# Swaps in a minibinder facing the KH domain of Era

A leucine on a strand, with lysines and arginines for neighbours, was the most distinctive residue of this site on the KH type-2 domain of the GTPase Era from Campylobacter jejuni. Facing it was a helical minibinder of 91 residues. Every structure here, and every rise or fall in standing, was a computational estimate and not a measurement.

Target sequence: YRDFILESIYENLSDELPYSSEVLINRTKDTPNLLILEANIITDTNSHKGMLIGKEGATLKRIGKDARFKISKLAQKKVLLKLFVTVKK

Starting binder: PNVDYAELERILRGLSPEGLLAVFRAYVRALPFTTEEYHRFSREHLRIAEALVAGLSEEAREQFFADFQDLMEKLEDEVERGEREREAAAQ

The starting binder lay against the target through helix 4. Its F65 rested on that leucine, target L80, and its Q69 hydrogen-bonded to the backbone of target L81, while a row of acidic side chains paired with target R27, K29, K65, R68 and K78. Each mutant was made from the running best and compared with it.

## F65->W and E73->Q

On helix 4, F65 had covered target L80, while E73 had leaned on target K65 and formed a salt bridge with R68. The mutant scored far below the start and could not be placed reliably on the target. Either the bulk of the indole or the lost charge could have been responsible.

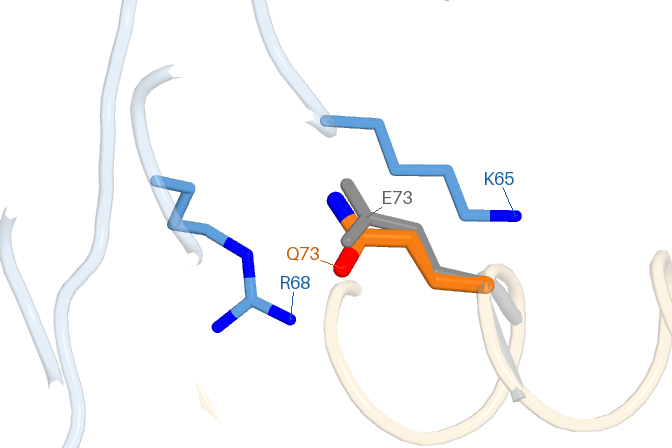
E73->Q laid onto the earlier pose near target K65 and R68, with the old side chain gray, the new one orange and target residues blue. In every panel, a dashed line is a polar contact in that particular model; the text goes by what most predictions agree on, which may be fewer bonds.

## Q69->T and D70->L

Binder Q69 had touched target R68 besides bonding to the L81 backbone, and its neighbour D70 had paired with R68 and lain against K78. Swapping both put the design far below the start, with no dependable pose. Threonine was probably too short to reach the strand, and leucine offered the basic residues no charge.

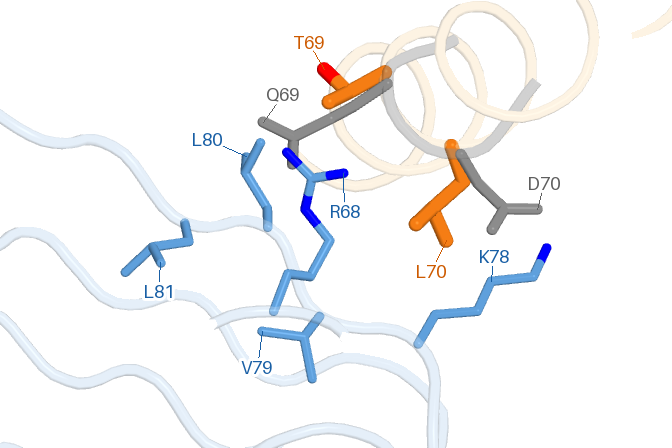
Q69->T and D70->L beside target R68 and K78 through L81.

## H39->D and E73->Q

H39, on binder helix 3, had only grazed target K61, whereas E73 had engaged target K65 and R68. This pair also scored far below the start, and its placement was uncertain. Neutralizing E73 was a plausible cause, although that swap was not tested alone.

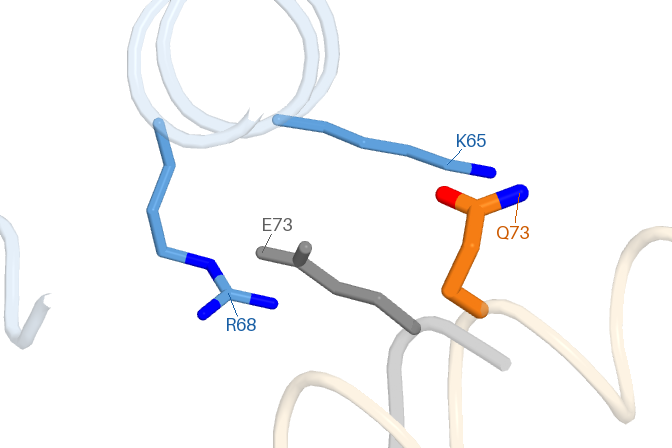
E73->Q overlaid on the earlier pose, with target K65 and R68.

## F65->W and D67->S

Tryptophan again replaced the phenylalanine over target L80, and serine replaced an aspartate that had paired with target K78. The score fell below that of the start. With no trustworthy pose, crowding at L80 could not be told apart from the cost of removing the acid.

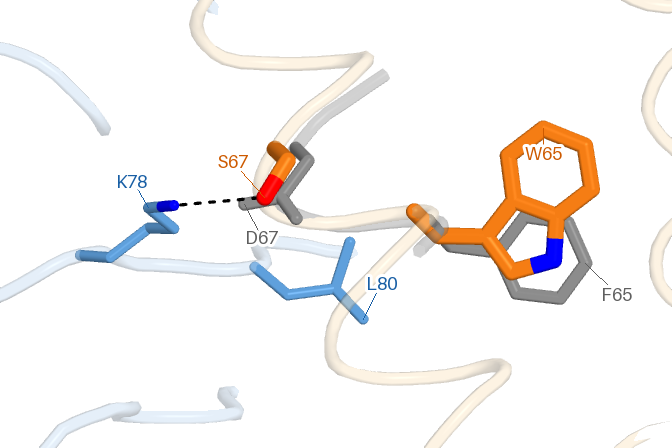
F65->W and D67->S with target K78 and L80.

## D70->E

This swap added a methylene to binder D70, which had formed a salt bridge with target R68 and rested against K78. The mutant scored above the start and became the running best. E70 now paired with K78 instead of R68, and binder Q69 gained contact with target L80. The longer side chain probably brought the same charge within easier reach of the lysine.

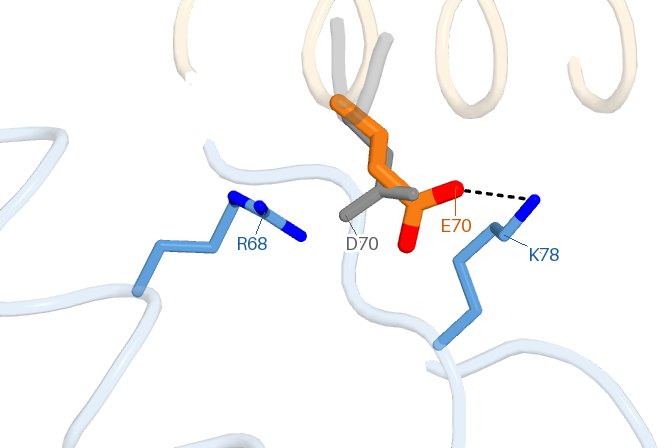
D70->E with target R68 and K78.

## R40->N and Q69->Y

R40 on helix 3 had brushed target E56, while Q69 had lain against target R68 and L80 and bonded to the L81 backbone. The mutant came in far below the running best, without a well-defined pose. I suspected the tyrosine, since its ring would struggle to reproduce an amide's hydrogen bond to the strand.

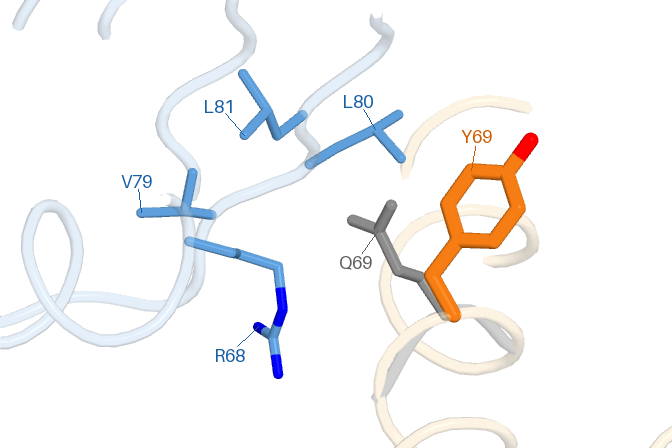
Q69->Y laid onto the earlier pose, near target R68, V79, L80 and L81.

## E59->Q and E76->K

Of these helix 4 glutamates, E59 had made no lasting target contact and E76 had paired with target K65. Together the swaps scored far below the running best. No reliable complex emerged, but a lysine facing K65 would probably have turned attraction into repulsion.

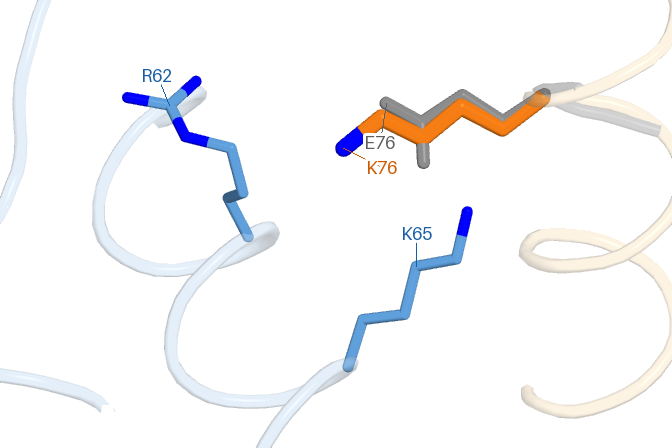
E76->K overlaid on the earlier pose, with target R62 and K65.

## F65->L and M72->E

Binder F65 had sat on target L80, and M72, two turns along the helix, had lacked a steady partner. This mutant scored above the running best, so both swaps were carried forward with E70. L65 kept the contact with L80 and E72 formed a salt bridge with target K61, although binder Q69 slipped off L80. Leucine apparently sufficed for packing while the new acid suited the basic surface, but neither swap could be credited alone.

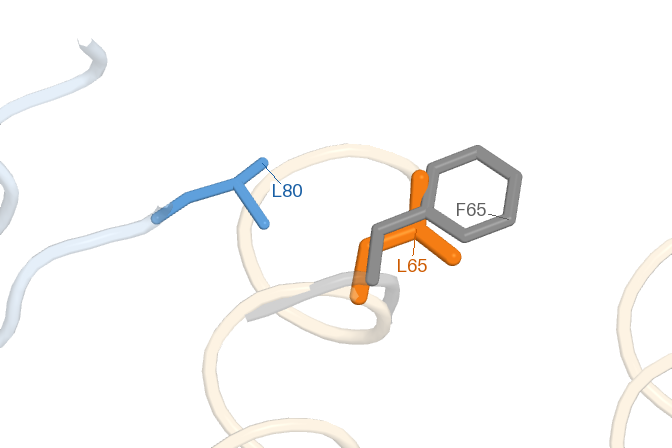
F65->L against target L80.

## E62->F and A66->M

Early in helix 4, E62 had paired with target R27 and K29 and touched I36, while A66 had nestled against target L34 and K78. The result lay far below the running best. F62 kept I36 but lost the salt bridges, and M66 retained the alanine's partners. Binder D67 also parted from target K78. On helix 3, H39 gained target A58 and R40 gained target E56, which seemingly could not make up for the lost charge pairs.

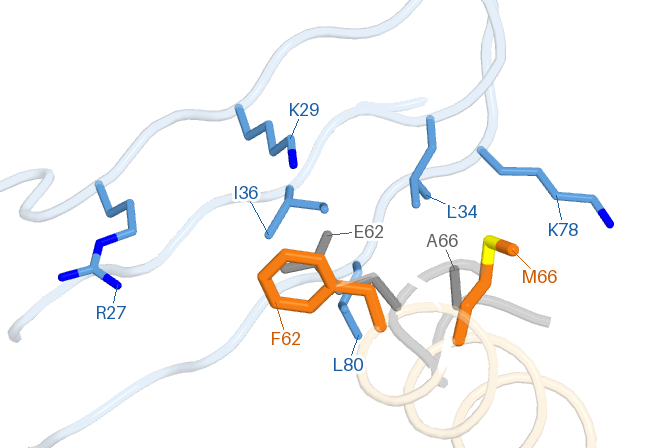
E62->F and A66->M among target R27, K29, L34, I36, K78 and L80.

## E62->Q and E76->F

An amide replaced binder E62, the partner of target R27 and K29, and a ring replaced E76, which by now paired with target K61 and K65. The mutant scored far below the running best and had no convincing pose. Glutamine preserved the shape at 62, so the missing charge there was a reasonable suspect, though the phenylalanine may have contributed.

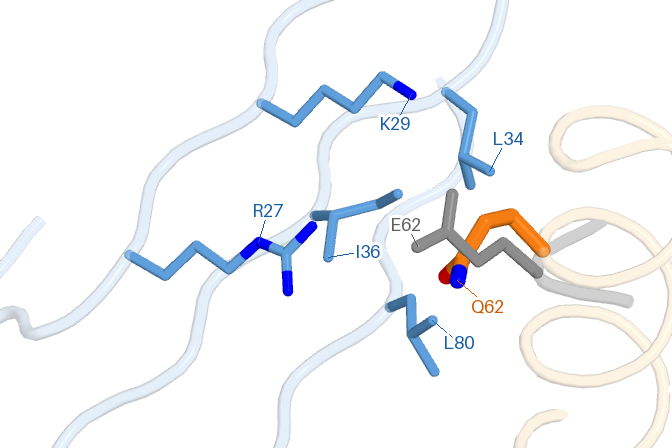
E62->Q with target R27, K29, L34, I36 and L80.

## E62->D and E72->D

Both binder acids were shortened: E62 had reached target R27, K29 and I36, and E72 had reached target K61. The score dropped far below the running best, and the binder's position was left unresolved. Since the charges were unchanged, reach probably mattered at one or both sites, or aspartate suited the helix less well.

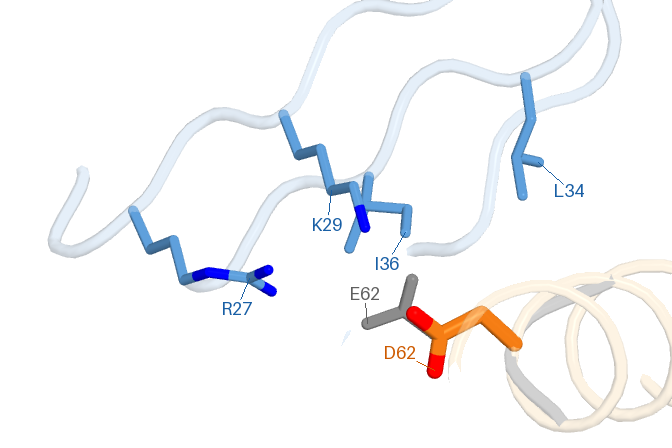
E62->D laid onto the earlier pose, near target R27, K29, L34 and I36.

## Q69->L

Binder Q69 had rested on target R68 and hydrogen-bonded to the L81 backbone. With leucine in its place, the design scored below the running best. L69 merely skimmed target R68 and L80, binder H39 lost its packing against target K61, and binder E62 picked up L80. This single swap supported the idea that the amide's bond to the strand was worth keeping.

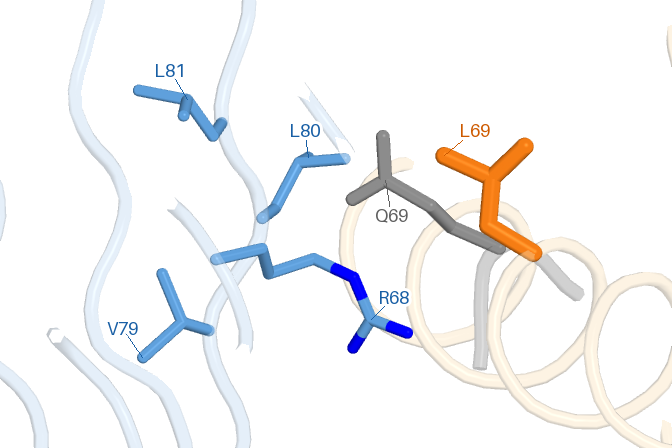
Q69->L beside target R68, V79, L80 and L81.

## E73->D and E76->W

Binder E73 had lain against target K65 and R68, pairing with the latter, and E76 had formed salt bridges with target K61 and K65. The mutant scored far above the running best and took its place.

D73 kept the R68 salt bridge and the K65 packing, and added a backbone hydrogen bond with K65. W76 lay across target K61, R62 and K65, whose long aliphatic stems could offer a broad indole a good nonpolar surface. Helix 3 also made new contacts, E36 pairing with target K55 and H39 meeting target A58. The extra packing may have outweighed the lost salt bridges, though the two swaps were not separated.

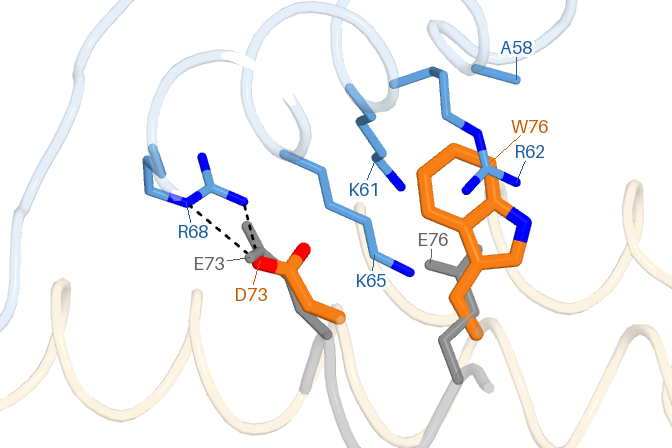
E73->D and E76->W with target A58, K61, R62, K65 and R68.

## E36->M and R43->A

These helix 3 residues faced a target loop, where E36 had paired with K55, close to the like charge of E56, and R43 had paired with E56. Replacing them sent the score far below the running best. M36 touched both loop residues, and A43 only grazed target K61. Binder S42 gained a hydrogen bond to K61, but those from Q69 to target R68 and from D73 to target K65 disappeared. Nonpolar contact was apparently a poor substitute for charge pairing at this loop.

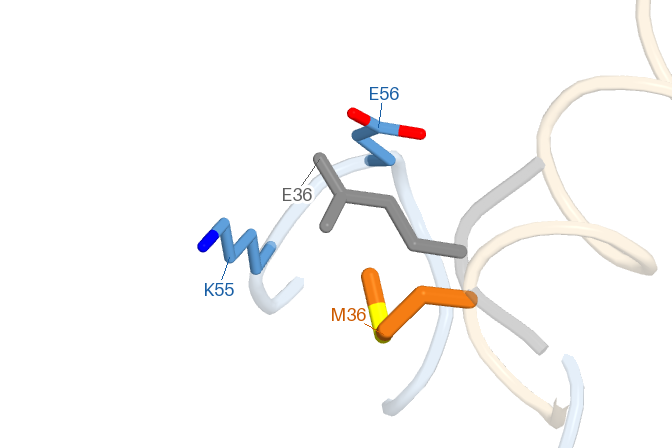
E36->M next to target K55 and E56.

## H39->Y and D73->Q

Binder H39 had touched target A58 and hydrogen-bonded to K61, while D73 had held target K65 and R68. This mutant scored far below the running best, with no credible placement. Tyrosine may have been too large, and every mutant with glutamine at 73 had fared badly, hinting that R68 needed an acid there.

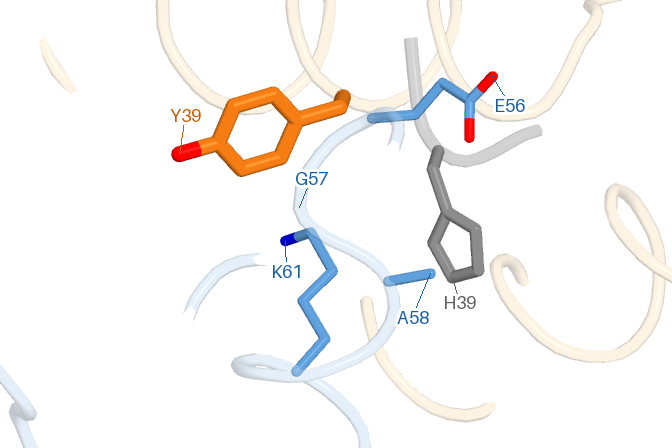
H39->Y near target E56, G57, A58 and K61.

## A66->V and Q69->K

Binder A66 had fitted against target L34 and K78, and Q69 had hydrogen-bonded to target R68 and the L81 backbone. The pair landed far below the running best. The pose was too uncertain to read, but lysine would have brought positive charge beside R68, and branched valine may have sat badly in the helix.

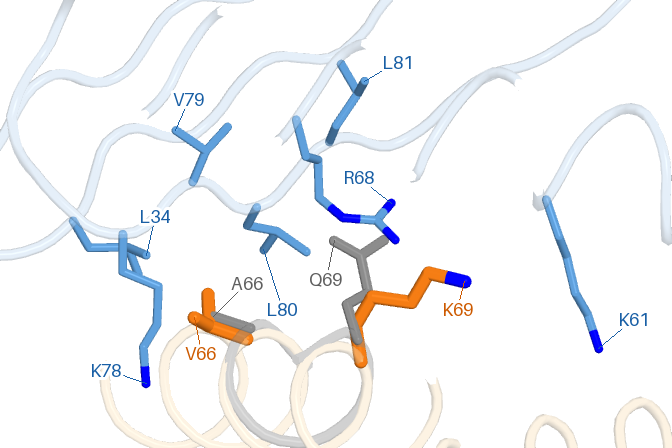
Q69->K and A66->V overlaid on the earlier pose, with target L34, K61, R68 and K78 through L81.

## R43->K and E70->L

Binder R43 had formed a salt bridge with target E56, as had E70 with target K78. The mutant scored far below the running best. K43 still paired with E56, whereas L70 found no steady partner. Binder D73 lost its backbone hydrogen bond with target K65, and S42 gained a hydrogen bond to target K61. The missing acid at 70 seemed the likelier cause, in line with the earlier mutant carrying leucine there.

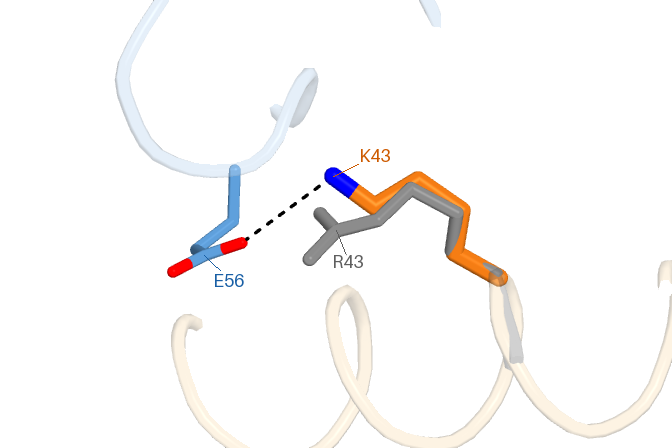
R43->K facing target E56.

## The design with F65->L, D70->E, M72->E, E73->D and E76->W

The best design overall carried these five swaps. It scored far above the start, and its interface was predicted with confidence.

Final binder: PNVDYAELERILRGLSPEGLLAVFRAYVRALPFTTEEYHRFSREHLRIAEALVAGLSEEAREQFLADFQELEDKLWDEVERGEREREAAAQ

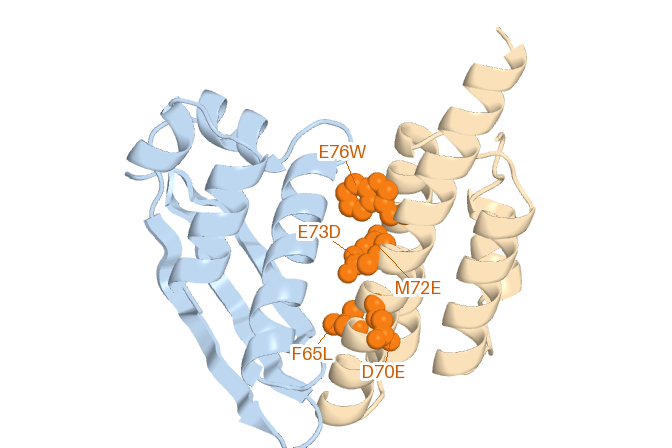
The whole final complex, with the target pale blue, the binder pale orange and side chains that differ from the start as orange spheres.

The predictions favored an acidic helix 4 matched to the target's basic face. Binder E58 paired with target R27, E62 with R27 and K29, D67 and E70 with K78, E72 with K61, D73 with R68, D77 with K65, and E80 with R62. Length counted as well as charge: glutamate scored above aspartate at 70, and the best design held glutamate at 62 and 72 but aspartate at 73.

Among those acids, the predictions favored leucine at 65 over target L80, alanine at 66 against target L34 and K78, glutamine at 69 for the target's L81 backbone, and tryptophan at 76 across target K61, R62 and K65. Helix 3 supplied a second patch, with E36 on target K55, R40 and R43 on target E56, and H39 at target A58 and K61.

They disfavored removing the acids at 62, 70 or 73, stripping the charges from 36 and 43, placing lysine at 69 or 76, and enlarging 39, 65 or 66. Only the preferences for glutamate at 70 and glutamine at 69 rested on single swaps; the others were inferred from paired swaps and modelled contacts.